User: How does a small helical protein hold on to a helical surface that is mostly leucine, with tyrosines at one end and glutamates at the other? My target is a DNA-binding XRE family transcriptional regulator from Actinomycetes.

Target: MTPVPGPYAYLAALLETQLPALLKDERRRRGLSQRAAAHQIGVSYSTICRIENGHDCALSNAAAVLRWLEEQP

Starting minibinder: QNIEELIEKIFEALLEFIKEVITDEEALEELEQKIEKKFQSIIKSKLSERRAIIKALKLVVKFIELVEAYKNQ

Predicted complex (target, then binder):
Amino acid sequence: MTPVPGPYAYLAALLETQLPALLKDERRRRGLSQRAAAHQIGVSYSTICRIENGHDCALSNAAAVLRWLEEQP
Amino acid sequence: QNIEELIEKIFEALLEFIKEVITDEEALEELEQKIEKKFQSIIKSKLSERRAIIKALKLVVKFIELVEAYKNQ
Repeated sequence: MTPVPGPYAYLAALLETQLPALLKDERRRRGLSQRAAAHQIGVSYSTICRIENGHDCALSNAAAVLRWLEEQP
Repeated sequence: QNIEELIEKIFEALLEFIKEVITDEEALEELEQKIEKKFQSIIKSKLSERRAIIKALKLVVKFIELVEAYKNQ
């Protein structure tokens, strides 16, 4: 059995692996460019690009994206 | 397909993280109960897999931020 990462590391990795597809799929479903989605979410365009490419993001940016994902268009 | 197993794994990781940060036994027990109820609500709901994971990730971010704020008071 390989060692499991610490709980924070696991949760951070989970956000990084789950958010790209969730954000991309919903953005496409709403017919939005990355720039338009960034405007609606209230974060920078570069933040949206980084999230969709699987890069880490600050918790506040993750929170903003997740809140937007739960809202109805 | 294993969304319930994933959500349970997320819940367990969040509990482990909280136990690493909060040392006050009364505060810890109270927080653990609150988190458990919210995750059980997700599991018992008739949400799609997508909606369930979004809710679980929102809870992760919410409680990490809450715990960090508590620690820094």

Model: It has to bury greasy surface while accommodating the charges beside it. Binder helix 1 lies along target P7, Y8, Y10, L11 and L14, while helix 3 crosses the leucines and reaches target E26 and E70. All structures and outcomes here are computed, not measured, and real binding may differ.

User: Call the best design so far the parent. How would I3M with I64M change its interaction with the target?

Model: It likely wouldn't change it, by the prediction. Binder position 3 has no lasting contact either way, and M64 covers target Y8, L11 and L59 just as isoleucine does. The starting design remains the parent.

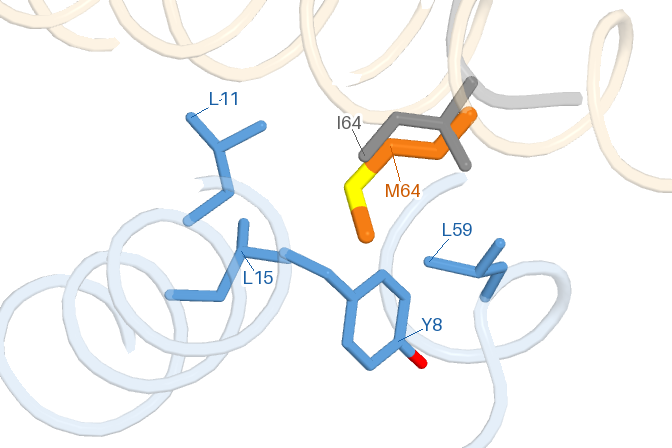
I64M beside target Y8, L11, L15 and L59, with the old side chain gray, the new one orange and target residues blue. Throughout, dashed lines are the polar contacts of just the one model drawn; a bond that most other predictions lack is treated as absent in the text.

User: What's the binding verdict on R50Q with K55T?

Model: Unfavorable: weaker predicted binding, so the parent stays. Binder R50 gives up its salt bridge to target E26, and the glutamine rests on target L22. The bridge from binder K55 to target E70 becomes a hydrogen bond. Losing both charge pairs plausibly costs more than a new hydrogen bond from binder R51 to the target L69 backbone returns.

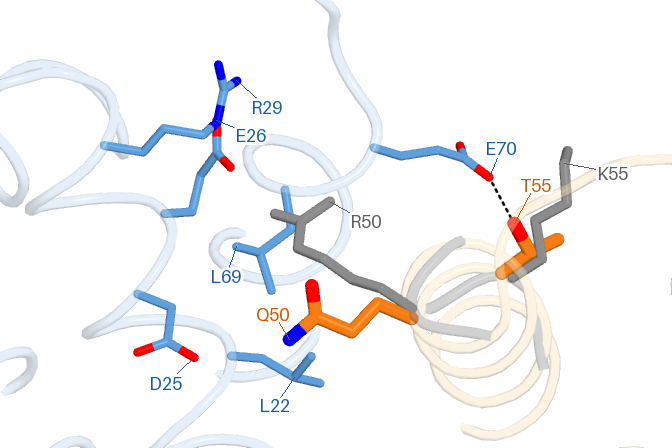
R50Q and K55T with target L22, E26, R29, L69 and E70.

User: So if I introduce A13N, I64M and E65Q, does binding go down?

Model: No, it is predicted to go up, and this mutant becomes the parent. Binder N13 keeps alanine's contacts with target Y10 and L11 and also reaches target P7, while binder F17 gains target L11. M64 and Q65 keep their predecessors' partners. Helix 1 may sit more snugly, but no edit can be credited alone.

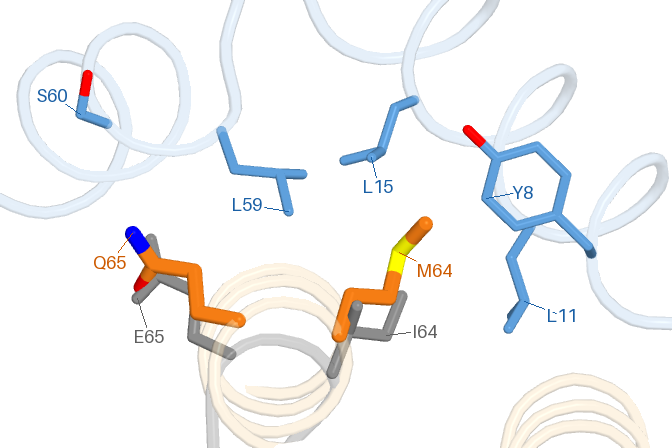
I64M and E65Q with target Y8, L11, L15 and L59.

User: What is the expected affinity change for the R50H, L57R mutant?

Model: A large predicted decrease, with no reliable placement of the binder to inspect. In the parent, which we keep, binder R50 pairs with target E26, and binder L57 nestles among target L14, L15, Q18 and L66. Forcing a charge into that largely nonpolar hollow is a likely cause, though both edits could contribute.

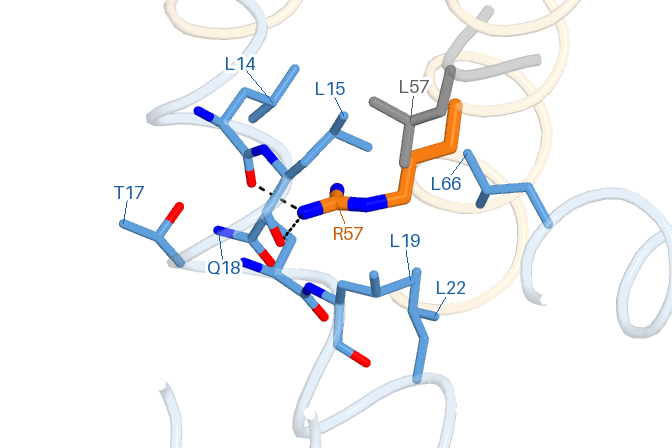
L57R with target L14, L15, Q18 and L66.

User: How would L57K with E68Q change the interaction?

Model: It would weaken it greatly, in the model, so neither is kept. Binder K57 still lies against target L14, L15 and L66, and hydrogen-bonds to the backbone of target L14 and T17. Those bonds probably cannot repay the cost of stripping water from its charge. Binder position 68 only grazes target L59, before and after.

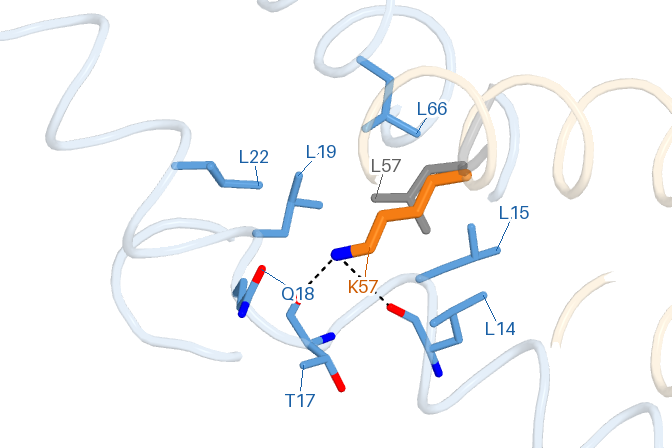
L57K with target L14, L15, T17, Q18 and L66.

User: What's the verdict on I54V, L57A and K58R?

Model: Unfavorable: much weaker predicted binding, and the parent stands. Binder V54 retains target L22, L69 and E70, and R58 preserves the salt bridge to target E70. Binder A57, however, reaches only target L66, abandoning L14, L15 and Q18. The emptied hollow is the likeliest explanation, suggesting that this position needs bulk as well as nonpolar character.

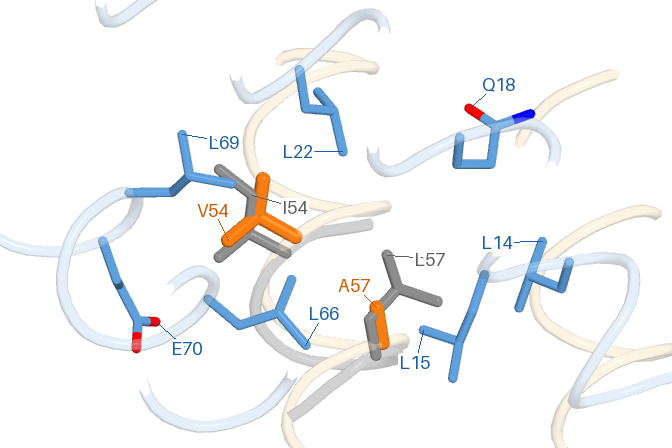
I54V and L57A with target L14, L15, Q18, L22, L66, L69 and E70.

User: If I introduce F17V, V60I and M64G, does binding drop?

Model: Yes, it is expected to drop, so these are set aside. Binder V17 loses target L11, which I60 still touches. Glycine at 64 leaves target Y8 and L11 and merely brushes L59. Glycine also destabilizes helices, making it a reasonable suspect, though it isn't tested alone.

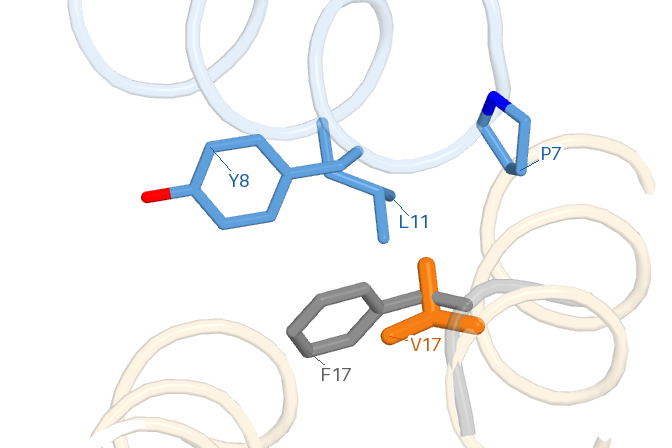
F17V with target P7, Y8 and L11.

User: What is the expected affinity change for F11K with F17L?

Model: A predicted increase, making this the new parent. Binder position 11 has no steady target contact as either residue. Binder L17 keeps target P7 and Y8 but lets go of L11, and binder E68 gains a hydrogen bond to target Y8. That bond may help, but the contacts don't reveal which edit matters.

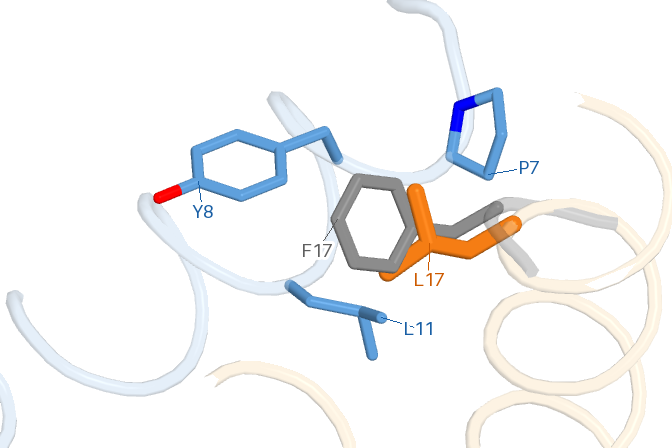
F17L with target P7, Y8 and L11.

User: How would L57Y with K58H change the interaction?

Model: It likely wouldn't change predicted binding, so the parent is retained. Binder Y57 keeps leucine's partners and extends to target L22, so the hollow apparently accepts a large, uncharged ring. H58 hydrogen-bonds to target E70 in place of the salt bridge. Elsewhere, binder E68 loses its bond to target Y8, perhaps offsetting any gain.

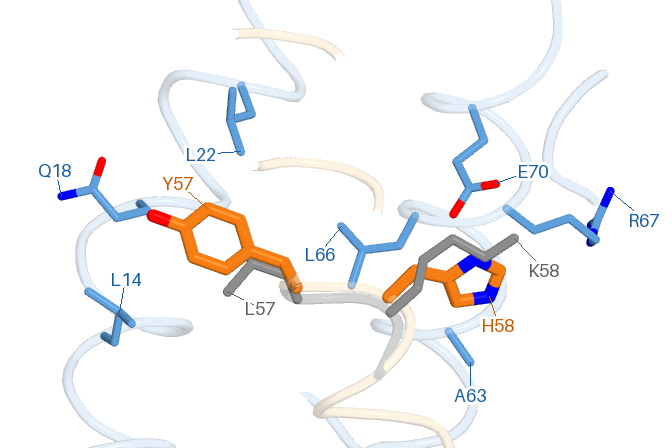
L57Y and K58H with target L14, Q18, L22, L66, R67 and E70.

User: What's the verdict on I10D, L17S and R50W?

Model: Unfavorable: far weaker predicted binding, with no trustworthy bound arrangement. We stay with the parent, where binder I10 covers target L14, L17 covers target P7 and Y8, and R50 pairs with target E26. Small polar side chains at 10 and 17 would plausibly undo helix 1's greasy face, but the blame can't be divided.

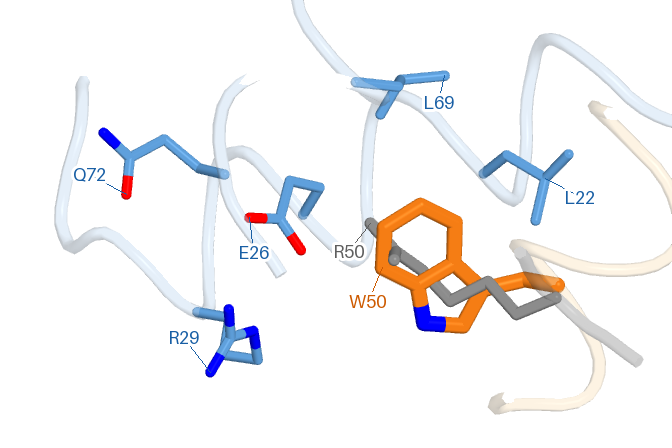
R50W with target L22, E26, R29 and L69.

User: So if I introduce N13P and L17Q, does binding go down?

Model: Yes, it falls sharply in the prediction, and both are discarded. Binder P13 loses target P7, and binder K9 loses target Y10. Q17 stays against target P7 and Y8, even hydrogen-bonding to the latter's backbone. Proline lacks the backbone NH that a helix needs and may distort helix 1, while glutamine makes the contact less hydrophobic.

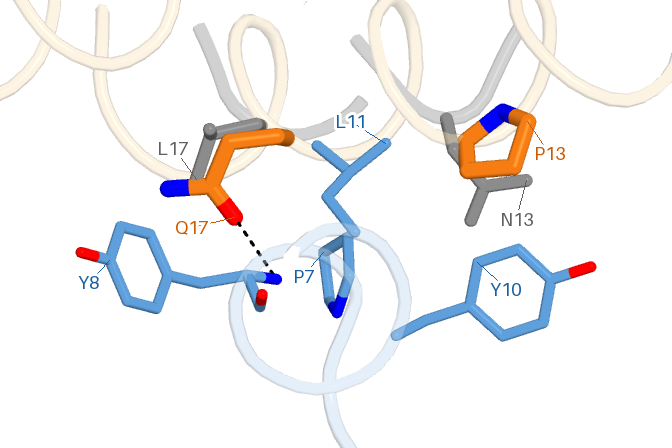
N13P and L17Q with target P7, Y8, Y10 and L11.

User: What is the expected affinity change for V60W with Q65F?

Model: A large computed decrease, leaving the parent in place. Binder W60 still meets target L11, and F65 adds target S60 to its L59 contact. Yet binder K9, L14 and E20 lose target Y10, L11 and P7, respectively. The extra bulk may be levering helix 1 out of position.

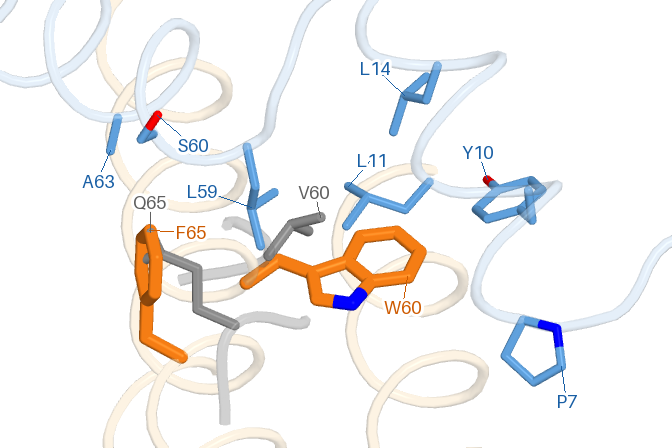
V60W and Q65F with target P7, Y10, L11, L14, L59 and S60.

User: How would R51F with E68I change the interaction?

Model: The model suggests it wouldn't, so the parent carries on. Binder position 51 goes from no steady contact to skimming target E70. I68 swaps the hydrogen bond to target Y8 for a light touch on Y8 and L59, so that bond looks dispensable.

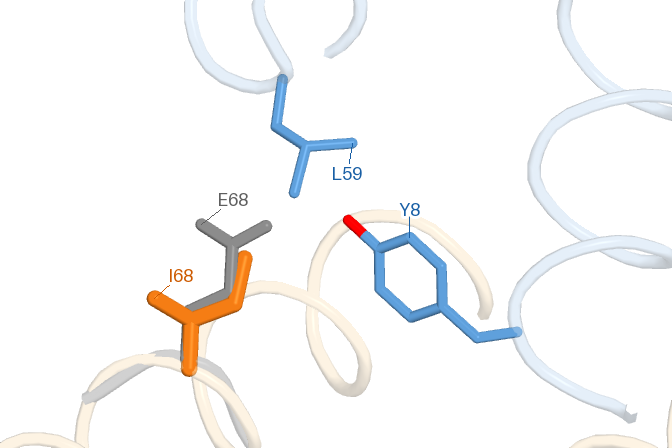
E68I with target Y8 and L59.

User: What's the verdict on K44E with K58M?

Model: Indifferent: no real change in predicted binding, and the same parent. Binder position 44, on helix 2, makes no lasting target contact either way. M58 forfeits the salt bridge but still lies against target L66 and E70, suggesting that lysine's hydrocarbon stretch does much of the work here.

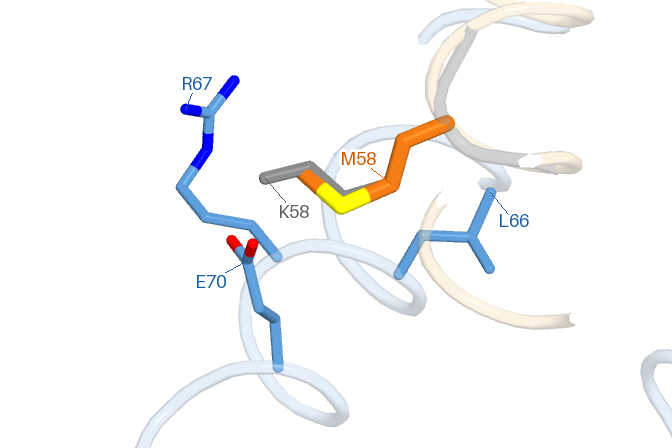
K58M with target L66, R67 and E70.

User: If I introduce E20Y and L57R, does binding go down?

Model: Yes, steeply, according to the prediction, which finds no dependable way to seat the binder. The parent stays, with its E20 against target P7 and its L57 in the hollow. Arginine at 57 now accompanies a large loss with different partner edits, strengthening the inference that this spot rejects positive charge.

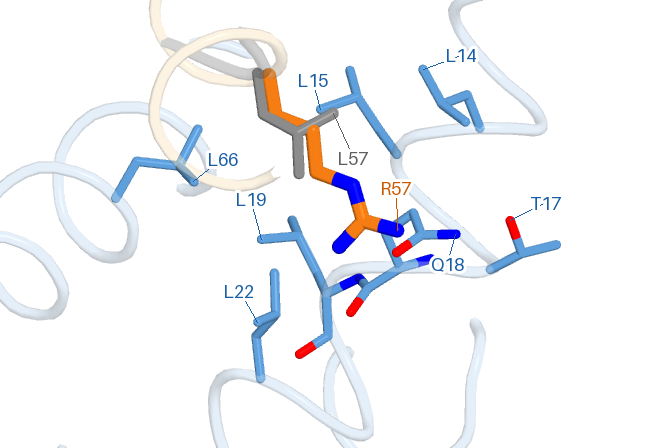
L57R, overlaid on the parent's pose, with target L14, L15, Q18 and L66.

User: What is the expected affinity change for N13F, R50W and K55R?

Model: None to speak of is predicted, so nothing carries forward. Binder F13 keeps target P7, Y10 and L11, and R55 keeps the bridge to target E70. W50 trades its salt bridge for contact with target L22, E26 and L69. Its tolerance here points toward I10D and L17S as the trouble in the earlier R50W mutant.

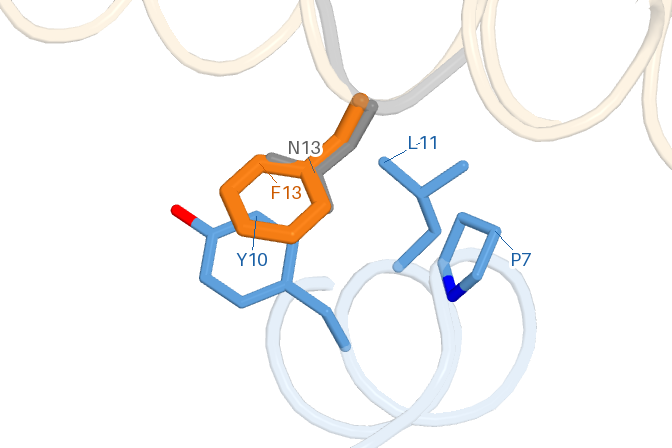
N13F with target P7, Y10 and L11.

User: How would L14I with K55Q change the interaction?

Model: It would likely leave modelled binding as it is, and the parent too. Binder I14 touches target L11 as leucine does. Q55 replaces the salt bridge to target E70 with a hydrogen bond, which seems sufficient while binder R50 and K58 keep their charges.

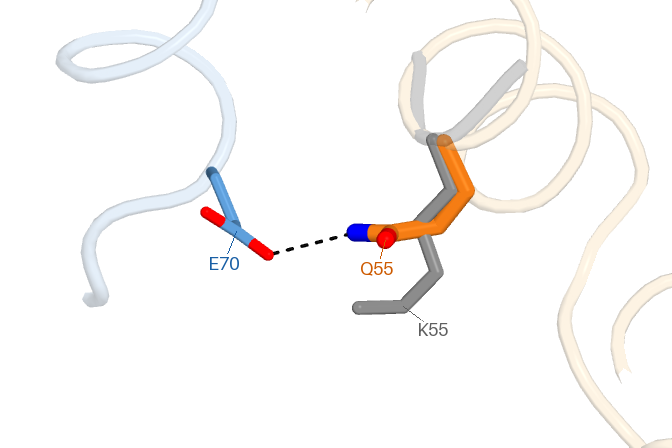
K55Q with target E70.

User: What's the verdict on L15I, I18L and K58M?

Model: Indifferent: predicted binding holds steady, and the parent is unchanged. Binder positions 15 and 18 make no consistent target contact before or after. M58 again rests on target L66 and E70 without a salt bridge, at no evident cost.

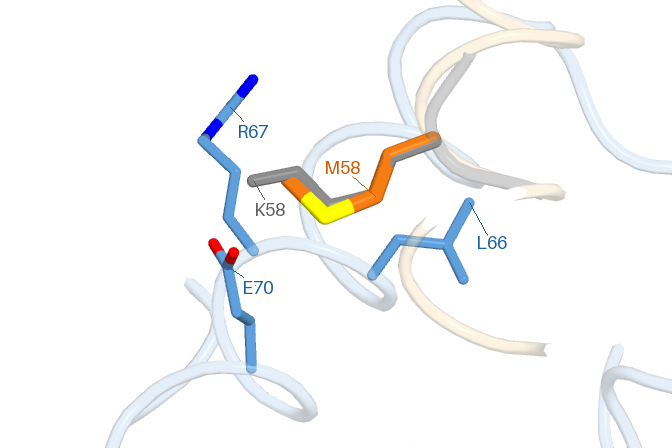
K58M with target L66, R67 and E70.

User: Which design comes out best overall?

Model: The one carrying F11K, A13N, F17L, I64M and E65Q. Its interface is modelled with confidence, and its predicted binding is far better than the starting design's.

Final minibinder: QNIEELIEKIKENLLELIKEVITDEEALEELEQKIEKKFQSIIKSKLSERRAIIKALKLVVKFMQLVEAYKNQ

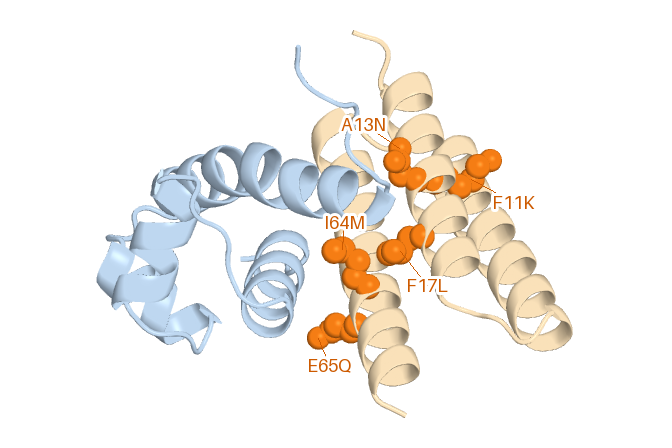
The whole final complex, with the target pale blue, the binder pale orange and side chains that differ from the start as orange spheres.

User: What does this target want from a binder?

Model: The predictions favor a well-fitted hydrophobic center. Binder position 57 has the strongest evidence: leucine or tyrosine suits the hollow formed by target L14, L15, Q18 and L66, whereas every mutant with alanine, lysine or arginine there fares much worse. Around it, the best design uses binder I54 against target L22 and L69, compact valines at 60 and 61, and M64 across target Y8, L11, A12 and L59.

On binder helix 1, they favor nonpolar side chains at 10, 14 and 17, with leucine at 17 against target P7 and Y8. Position 13 accepts asparagine or phenylalanine. At the rim, binder R50, K55 and K58 complement target E26 and E70. Each salt bridge appears replaceable, but the mutant losing those at 50 and 55 together has weaker predicted binding.

Since the edits come in groups, the warnings are inferences: avoid positive charge or a cavity at binder 57, polar residues at 10 and 17, proline at 13, glycine at 64, and large aromatics at 60 and 65 together.